Designing a minibinder against a bacterial YdhG-like domain-containing protein

Target sequence: MSGNKTKPNNVSVDEFLATVSQERADEARKIIAIMARITGEPAVMWGPSIIGFGSVHYKYDSGREGDMPLLGFSPRKASLTIYFMEGFDQYEDELAQLGKVRTSKGCLYVTKLTNIDIGVLTNMIESSYKLYIKT

Starting binder: MSEELKKLLKRIEELEEILNDDDKYSLEEKEKAFKEYDKLEKEYARKGGNTYALKWNFLYWKSVLEEEKAQ

Computed backbone of the complex, before any changes:
Amino acid sequence: MSGNKTKPNNVSVDEFLATVSQERADEARKIIAIMARITGEPAVMWGPSIIGFGSVHYKYDSGREGDMPLLGFSPRKASLTIYFMEGFDQYEDELAQLGKVRTSKGCLYVTKLTNIDIGVLTNMIESSYKLYIKT
Amino acid sequence: MSEELKKLLKRIEELEEILNDDDKYSLEEKEKAFKEYDKLEKEYARKGGNTYALKWNFLYWKSVLEEEKAQ
């Protein structure tokens, strides 16, 4: 095992979403629309639960190499987890306006999309994308 | 890559094997491995290592462990 579980796989996003609640699947499809529009890339399953967009090749000096998504999120039972690789230091104003969320270490946890401002979330995702597009 | 970075990456990969194993390790053991992974990933970055893949793995494991604790 390469020690990297985040890899594209054969499970379609639709098949994966059939395993979560209807409400979580509906919310996930809204995030998919946002990320696909921002990236111009289709949604792809990465590992067991990341819905990812785009692909960045990495290679370590040790010879270890592979790909990782540019953007991604995981619909989970307790929340939607939206990943911000850069963390949240630059988003103090956005987080103050976003609504009911929790953050930890680059994970944004959203219990319910109706509890947040989708426009603010979209702006955060656009900003995150711009940081990594040139990689 | 410096010898120091090589040692860090080797240990990080050992921790990934623990975190990826579905059978041998308890939640408590995986939490312990994740805490060490967090520390070493930050040290790898501070010493100039490329952390792109390590950060994605970190976020994935953070999310998984948070979900399991919420059970």
């Amino acid at each position: 095992m390469s020690g990297n579980k985040t890899k594209p796989n054969n499970v379609s996003v639709d098949e994966f979403l059939a395993t979560v609640s209807q409400e979580r699947a509906d919310e996930a499809r809204k995030i998919i629309a946002i990320m696909a529009r921002i990236t111009g890339e289709p949604a792809v399953m990465w590992g067991p639960s990341i819905i990812g967009f785009g692909s960045v090749h990495y290679k370590y000096d040790s010879g270890r190499e592979g790909d990782m998504p540019l953007l991604g999120f995981s619909p989970r039972k307790a929340s939607l987890t939206i990943y911000f690789m850069e963390g949240f230091d630059q988003y103090e104003d956005e987080l103050a306006q976003l609504g009911k969320v929790r953050t930890s270490k680059g994970c944004l946890y959203v219990t319910k999309l109706t509890n947040i401002d989708i426009g603010v979330l979209t702006n955060m995702i656009e900003s995150s994308y711009k940081l990594y597009i040139k990689t | 890559m410096s010898e120091e970075l090589k040692k860090l990456l080797k240990r990080i990969e050992e921790l990934e094997e623990i975190l990826n194993d579905d059978d041998k390790y308890s939640l408590e053991e995986k939490e312990k491995a994740f805490k060490e992974y967090d520390k070493l990933e930050k040290e790898y970055a501070r010493k100039g290592g490329n952390t792109y893949a390590l950060k994605w793995n970190f976020l994935y494991w953070k999310s998984v462990l948070e979900e399991e604790k919420a059970q």

The structures and binding changes below are computational predictions, not measurements.

The first design puts tyrosine in place of the binder's Phe58 and alanine in place of Ser63, both in helix 3. Predicted affinity falls sharply. Tyrosine still rests against the target's Lys105, but alanine cannot make the serine's hydrogen bonds to target Arg76, Thr81 and Tyr83. That loss is the likelier cause, though the substitutions come together. The starting binder remains the incumbent, the best design so far.

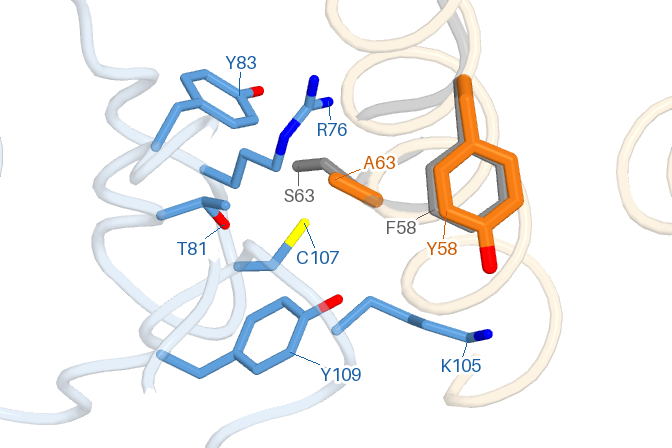
Alanine for Ser63 and tyrosine for Phe58 near target Arg76, Thr81, Tyr83 and Lys105, with old side chains gray, new ones orange and target residues blue. The close-ups each come from a single predicted structure, whose polar contacts are dashed; the description keeps to bonds found in a majority of the models.

With proline in place of Glu16 in helix 1 and alanine in place of Val64 in helix 3, the binder is predicted to bind much worse. Position 16 loses its salt bridge to target Arg64, and proline, lacking a backbone NH, may also disturb the helix. Position 64 only grazes target Arg76 either way.

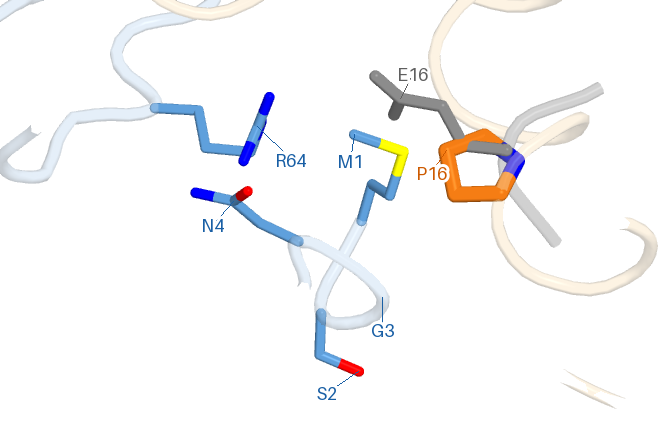
Proline for Glu16 near target Gly3 and Arg64.

Aspartate in place of Glu16, on its own, lowers predicted affinity. The salt bridge to target Arg64 survives, but the shorter side chain no longer lies against target Gly3. Charge alone seems insufficient here; glutamate's reach or its greater preference for helices may matter too.

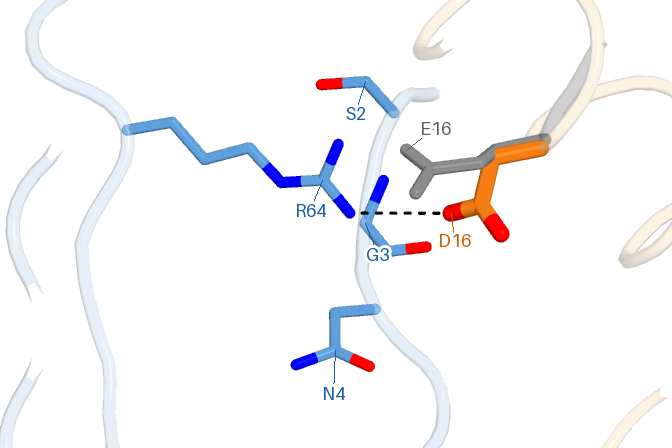
Aspartate for Glu16 near target Gly3 and Arg64.

Next come glutamate in place of Ala53 and aspartate in place of Lys62, both in helix 3. This design is predicted to bind worse. Glu53 gains a hydrogen bond to target Tyr60 and a salt bridge to Arg64, while Asp62 keeps a hydrogen bond to target Ser104 but loses the lysine's packing. The binder's Tyr52 and Trp56 both lose hydrogen bonds to the backbone of target Pro69, suggesting that the new polar contacts come at their expense.

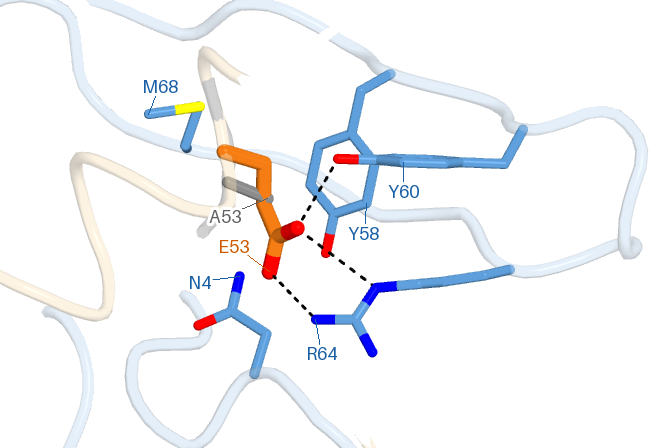
Glutamate for Ala53 near target Tyr58, Tyr60, Arg64 and Met68.

Methionine in place of Leu59, in helix 3, raises predicted affinity, and this design becomes the incumbent. Both side chains lie against target Tyr83, Met85 and Gly106. Methionine actually gives up contact with Cys107, and the binder's Lys62 loses its hydrogen bond to Ser104, so the contacts do not explain the gain. A flexible, unbranched side chain may simply fit this surface more comfortably.

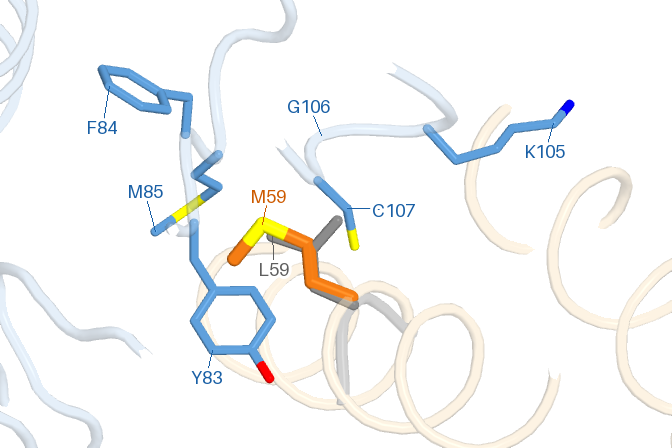
Methionine for Leu59 near target Tyr83, Met85, Gly106 and Cys107.

Glutamine in place of Ser63 gives much lower predicted affinity. It still hydrogen-bonds to target Thr81 and Tyr83, but only leans against Arg76. A turn along the helix, the binder's Glu66 loses its salt bridge to target Arg102 and its contact with Tyr109. The site appears to need a small side chain as well as a polar one.

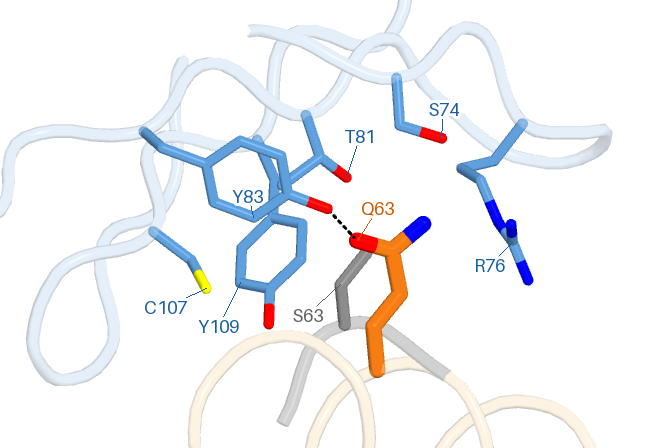
Glutamine for Ser63 near target Arg76, Thr81 and Tyr83.

Another design has asparagine in place of Asp22, in the loop after helix 1, and alanine in place of Ser63. It is predicted to bind far worse. Neutral asparagine loses the salt bridge to target Lys5, while alanine forfeits the serine's hydrogen bonds and now sits against target Ile50, suggesting a shifted binder. Blame cannot be divided, but the result fits the earlier losses at position 63.

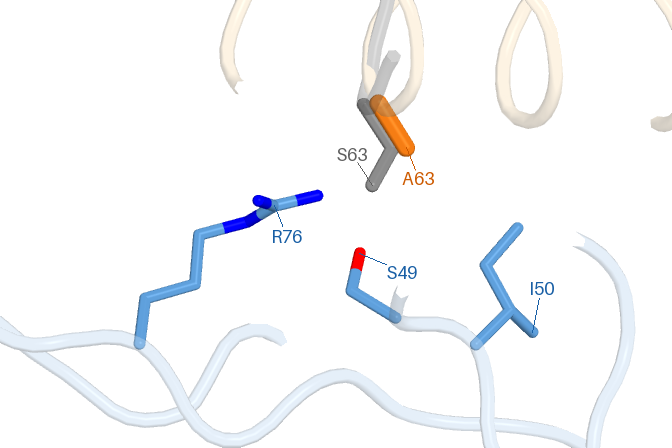
Alanine for Ser63 near target Ser49, Ile50 and Arg76, with the old binder overlaid on the new pose.

Glycine in place of Lys6 in helix 1, together with phenylalanine in place of Trp61 in helix 3, is predicted to bind better. Both substitutions are carried forward. Neither position has a steady target contact before or after, so any effect is probably indirect. Elsewhere, the binder's Asn50 makes a backbone hydrogen bond to target Tyr60, and its Asn57 gains a hydrogen bond to target Thr6.

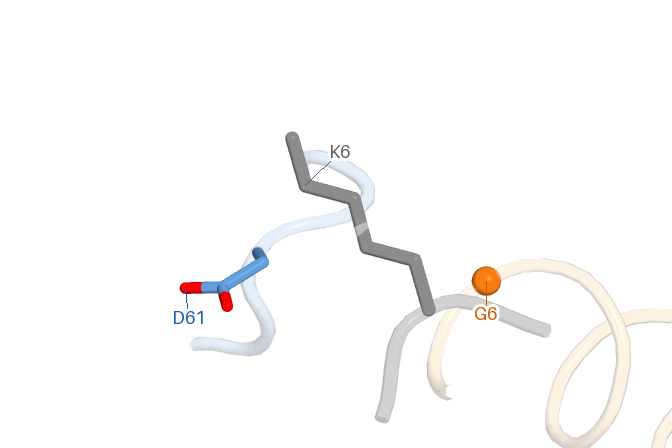
Glycine for Lys6 near target Asp61.

Threonine in place of Glu13, in helix 1, leaves predicted affinity about the same, and the incumbent stays. A hydrogen bond to target Arg64 replaces the salt bridge and packing against it. This charge pair seems dispensable, perhaps because the binder's Glu16 is placed to serve the same arginine.

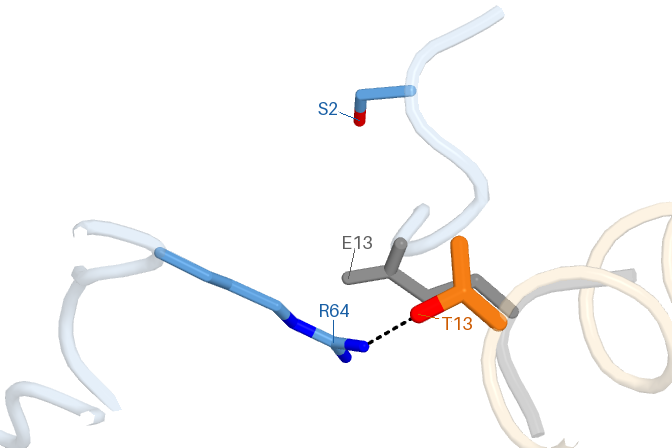
Threonine for Glu13 near target Ser2 and Arg64.

With methionine in place of Phe58 and threonine in place of Val64, predicted affinity again hardly moves, so neither is kept. Methionine only brushes target Lys105, where the ring had rested. Threonine adds a hydrogen bond to target Arg76, but the binder's Ser63 loses its bond to Thr81. Gains and losses may cancel, and an aromatic ring at 58 looks optional.

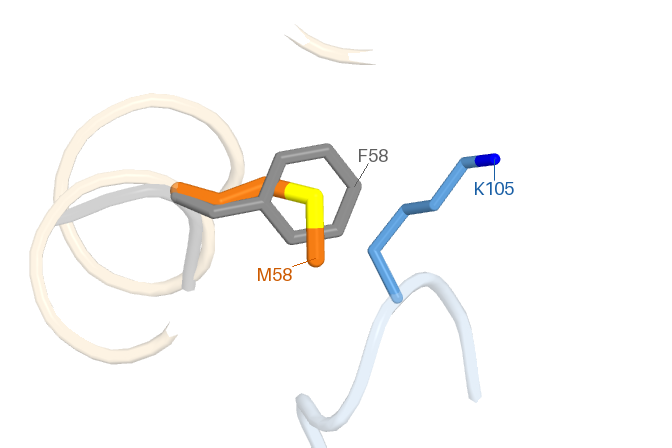
Methionine for Phe58 near target Lys105.

Methionine in place of Trp56, in helix 3, is paired with glutamate in place of Val64. Predicted affinity falls steeply. The tryptophan lies among target Ile50, Met68, Pro69, Leu71, Tyr83 and Met85, and hydrogen-bonds to the Pro69 backbone. Methionine keeps Met68 and Met85 and picks up Val56, but has neither the broad ring nor its NH donor. Glu64 only skims target Lys5 and Arg76, so losing the tryptophan is the more plausible cause.

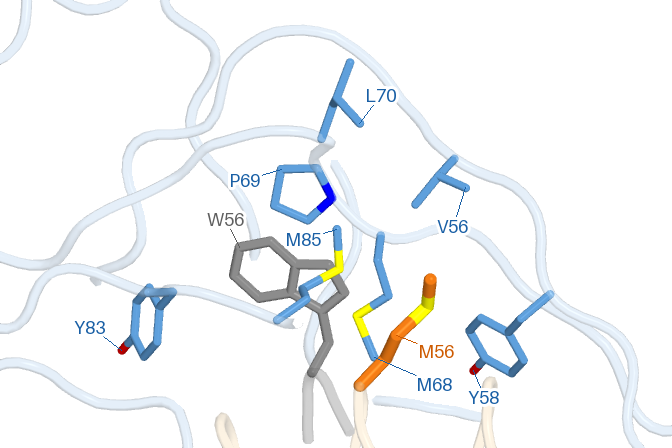
Methionine for Trp56 near target Val56, Met68, Pro69, Tyr83 and Met85.

A design with phenylalanine in place of Tyr52, in helix 3, and arginine in place of Met59 is predicted to bind worse. Without the hydroxyl, position 52 loses its hydrogen bond to the backbone of target Pro69, and its contact with Met85 goes too. Arginine reaches more of the target and hydrogen-bonds to the backbone of Phe84 and Met85, but holding a charge against this largely nonpolar patch may be costly. Either substitution could be responsible.

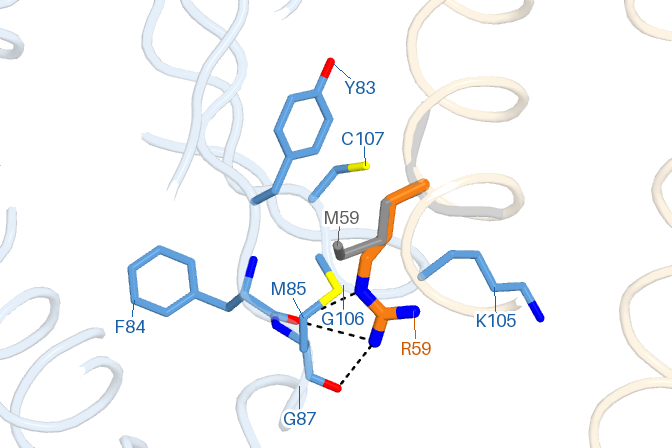
Arginine for Met59 near target Tyr83, Phe84, Met85, Gly106 and Cys107.

Glutamate in place of Leu9, in helix 1, and leucine in place of Met59 together lower predicted affinity. Glu9 keeps the contact with target Tyr60 and adds hydrogen bonds to Ser62 and the backbone of Asp61 and Ser62, although the binder's Glu13 loses its hold on Arg64. Leu59 regains target Cys107, but undoes a substitution that helped on its own, which may account for the drop.

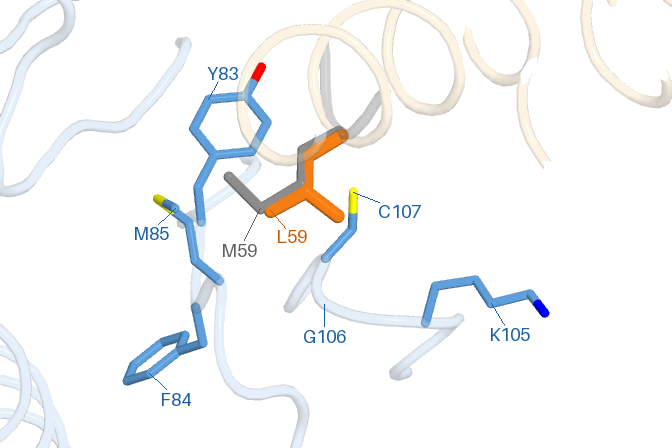
Leucine for Met59 near target Tyr83, Met85, Gly106 and Cys107.

With glutamate in place of Asp38 in helix 2 and threonine in place of Ser63, predicted affinity is far lower. Glu38 keeps the salt bridge to target Lys105 and adds packing against it. Threonine retains the hydrogen bond to target Tyr83 but loses those to Arg76 and Thr81. Even an extra methyl group seems to be too much at position 63, though it is not tested alone.

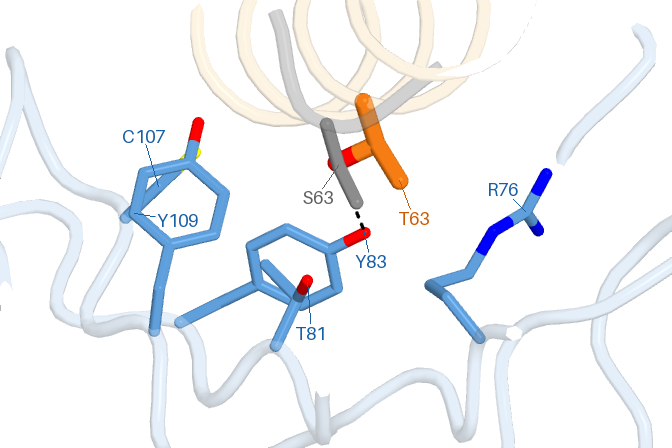
Threonine for Ser63 near target Arg76, Thr81 and Tyr83.

Methionine in place of Ala53, combined with leucine in place of Met59, is predicted to bind much worse. The alanine is tucked against target Tyr58 and Met68. Methionine leaves Tyr58 and stretches toward Asn4, Tyr60, Arg64, Glu65 and Gly66, while the binder's Tyr52 loses contact with target Val56. Leu59 again adds target Cys107. Bulk at 53 may unseat helix 3, compounding the known predicted cost of leucine at 59.

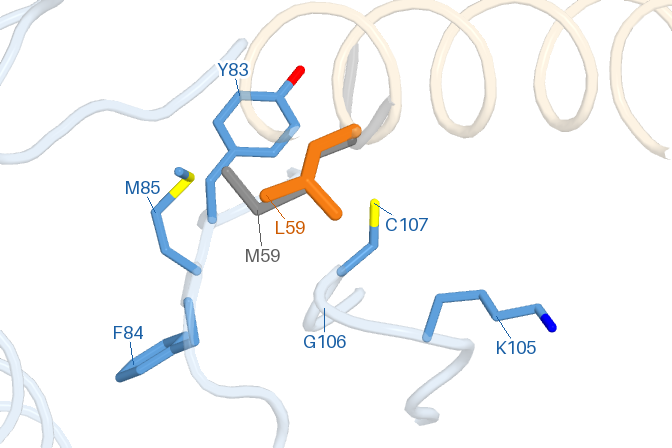
Leucine for Met59 near target Tyr83, Met85, Gly106 and Cys107.

Methionine in place of Tyr44 in helix 2 and leucine in place of Asn57 in helix 3 give lower predicted affinity. Position 44 loses its faint contact with target Tyr60. Leucine trades the asparagine's hydrogen bonds to target Asn4 and Thr6 for packing against Thr6 and Met68. A nonpolar side chain may suit that polar stretch poorly, though the lost tyrosine could also matter.

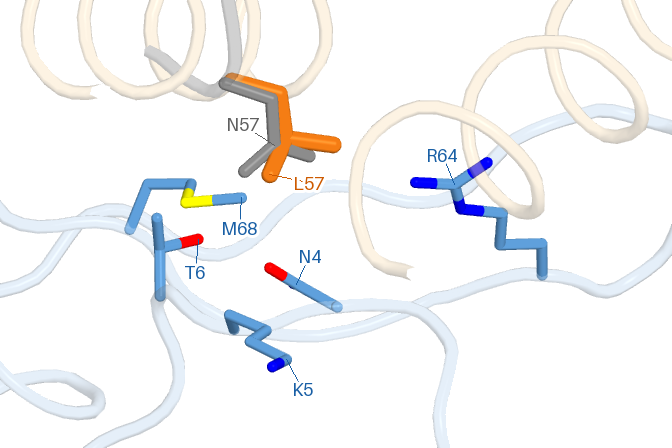
Leucine for Asn57 near target Asn4, Thr6 and Met68.

Lysine in place of Glu13 and glutamate in place of Asp38 leave predicted affinity essentially unchanged, and the incumbent stands. Lys13 loses the salt bridge and hardly reaches target Arg64, while Glu38 pairs with and lies against target Lys105. Position 13 again looks tolerant. So does 38, which points further to threonine at 63 as the cause of the earlier large drop.

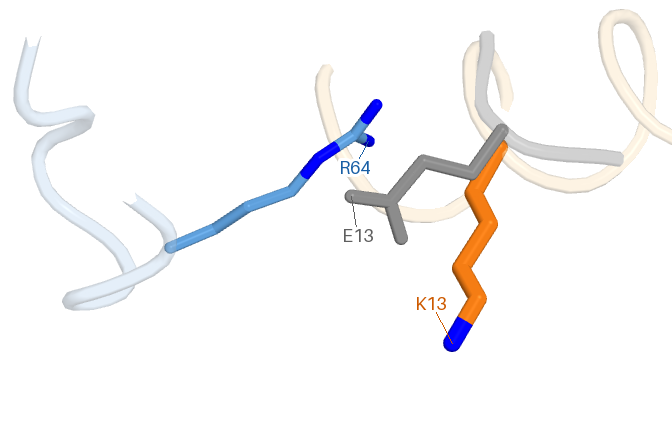
Lysine for Glu13 near target Arg64.

With glutamate in place of Leu9 and leucine in place of Phe58, predicted affinity rises, making this the new incumbent. Glu9 again hydrogen-bonds to target Ser62 and the backbone of Asp61 and Ser62, despite the nearby negative charge of Asp61. The binder's Leu5 and Tyr44 also engage that stretch, while Leu58 lets go of target Lys105. Unlike the earlier Glu9 design, this one keeps Met59 and the Glu13 salt bridge. The new hydrogen bonds plausibly help, but neither substitution can be credited alone.

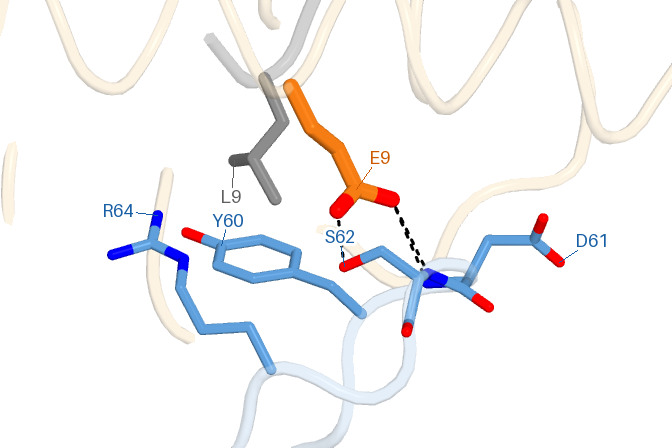
Glutamate for Leu9 near target Tyr60, Asp61 and Ser62.

Phenylalanine in place of Tyr44 and glutamate in place of Lys62 produce a design predicted to bind worse. Phe44 still touches target Tyr60 but lacks the hydroxyl to bond with the Asp61 backbone, and the binder's Leu5 and Glu9 lose some packing nearby. Glu62 swaps the lysine's contacts with target Lys105 and Cys107 for packing and a hydrogen bond at Ser104. Either change could explain the loss.

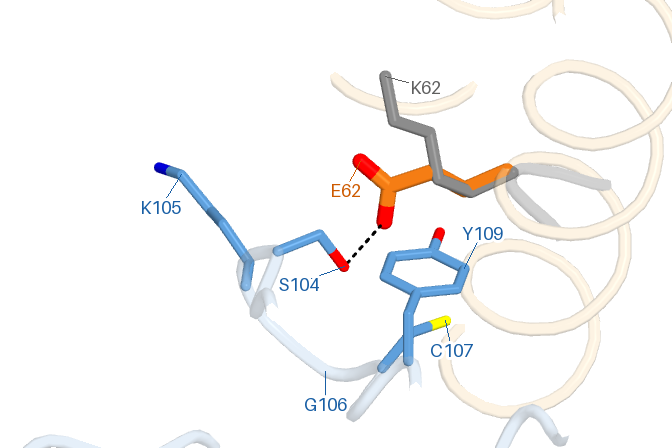
Glutamate for Lys62 near target Ser104, Lys105 and Cys107.

The best design overall carries Gly6, Glu9, Leu58, Met59 and Phe61. It is predicted to bind far better than the starting binder, with a confidently modelled interface.

Final binder: MSEELGKLEKRIEELEEILNDDDKYSLEEKEKAFKEYDKLEKEYARKGGNTYALKWNLMYFKSVLEEEKAQ

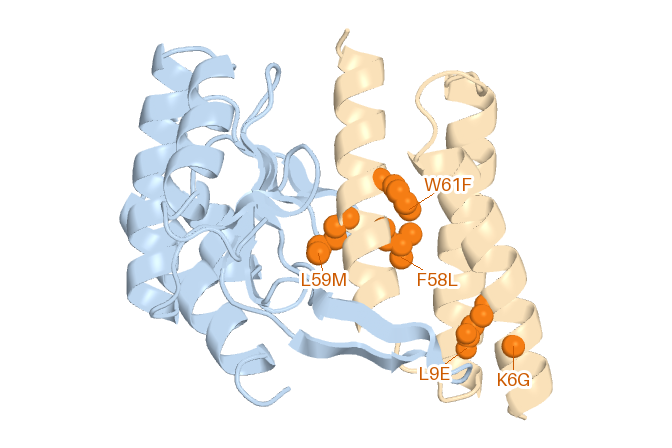
The final complex, with the target pale blue, the binder pale orange and side chains that differ from the start as orange spheres.

The predictions favor an interface carried by the binder's helix 3. They favor tryptophan at 56 and tyrosine at 52, covering the hydrophobic surface around target Met68 and Met85 while hydrogen-bonding to the Pro69 backbone. Between them, position 53 does best as a small alanine, although these three positions were only changed alongside others. Methionine is preferred to leucine at 59, against target Tyr83, Met85 and Gly106. The clearest preference is serine at 63, small enough to sit among target Arg76, Thr81 and Tyr83 and able to bond with each.

Around that core, the predictions favor glutamate at 16 facing target Arg64 and, more tentatively, glutamate at 9 and tyrosine at 44 bonding to the target's Asp61 and Ser62 region. Positions 13 and 58 are forgiving, and either acid appears to serve at 38. The substitutions to avoid are alanine, threonine or glutamine at 63 and aspartate or proline at 16, and probably also bulk at 53, arginine at 59, leucine at 57 and acids at 62. Added contacts often accompany lower predicted affinity here, so a new one seems worth having only if the core of helix 3 stays seated.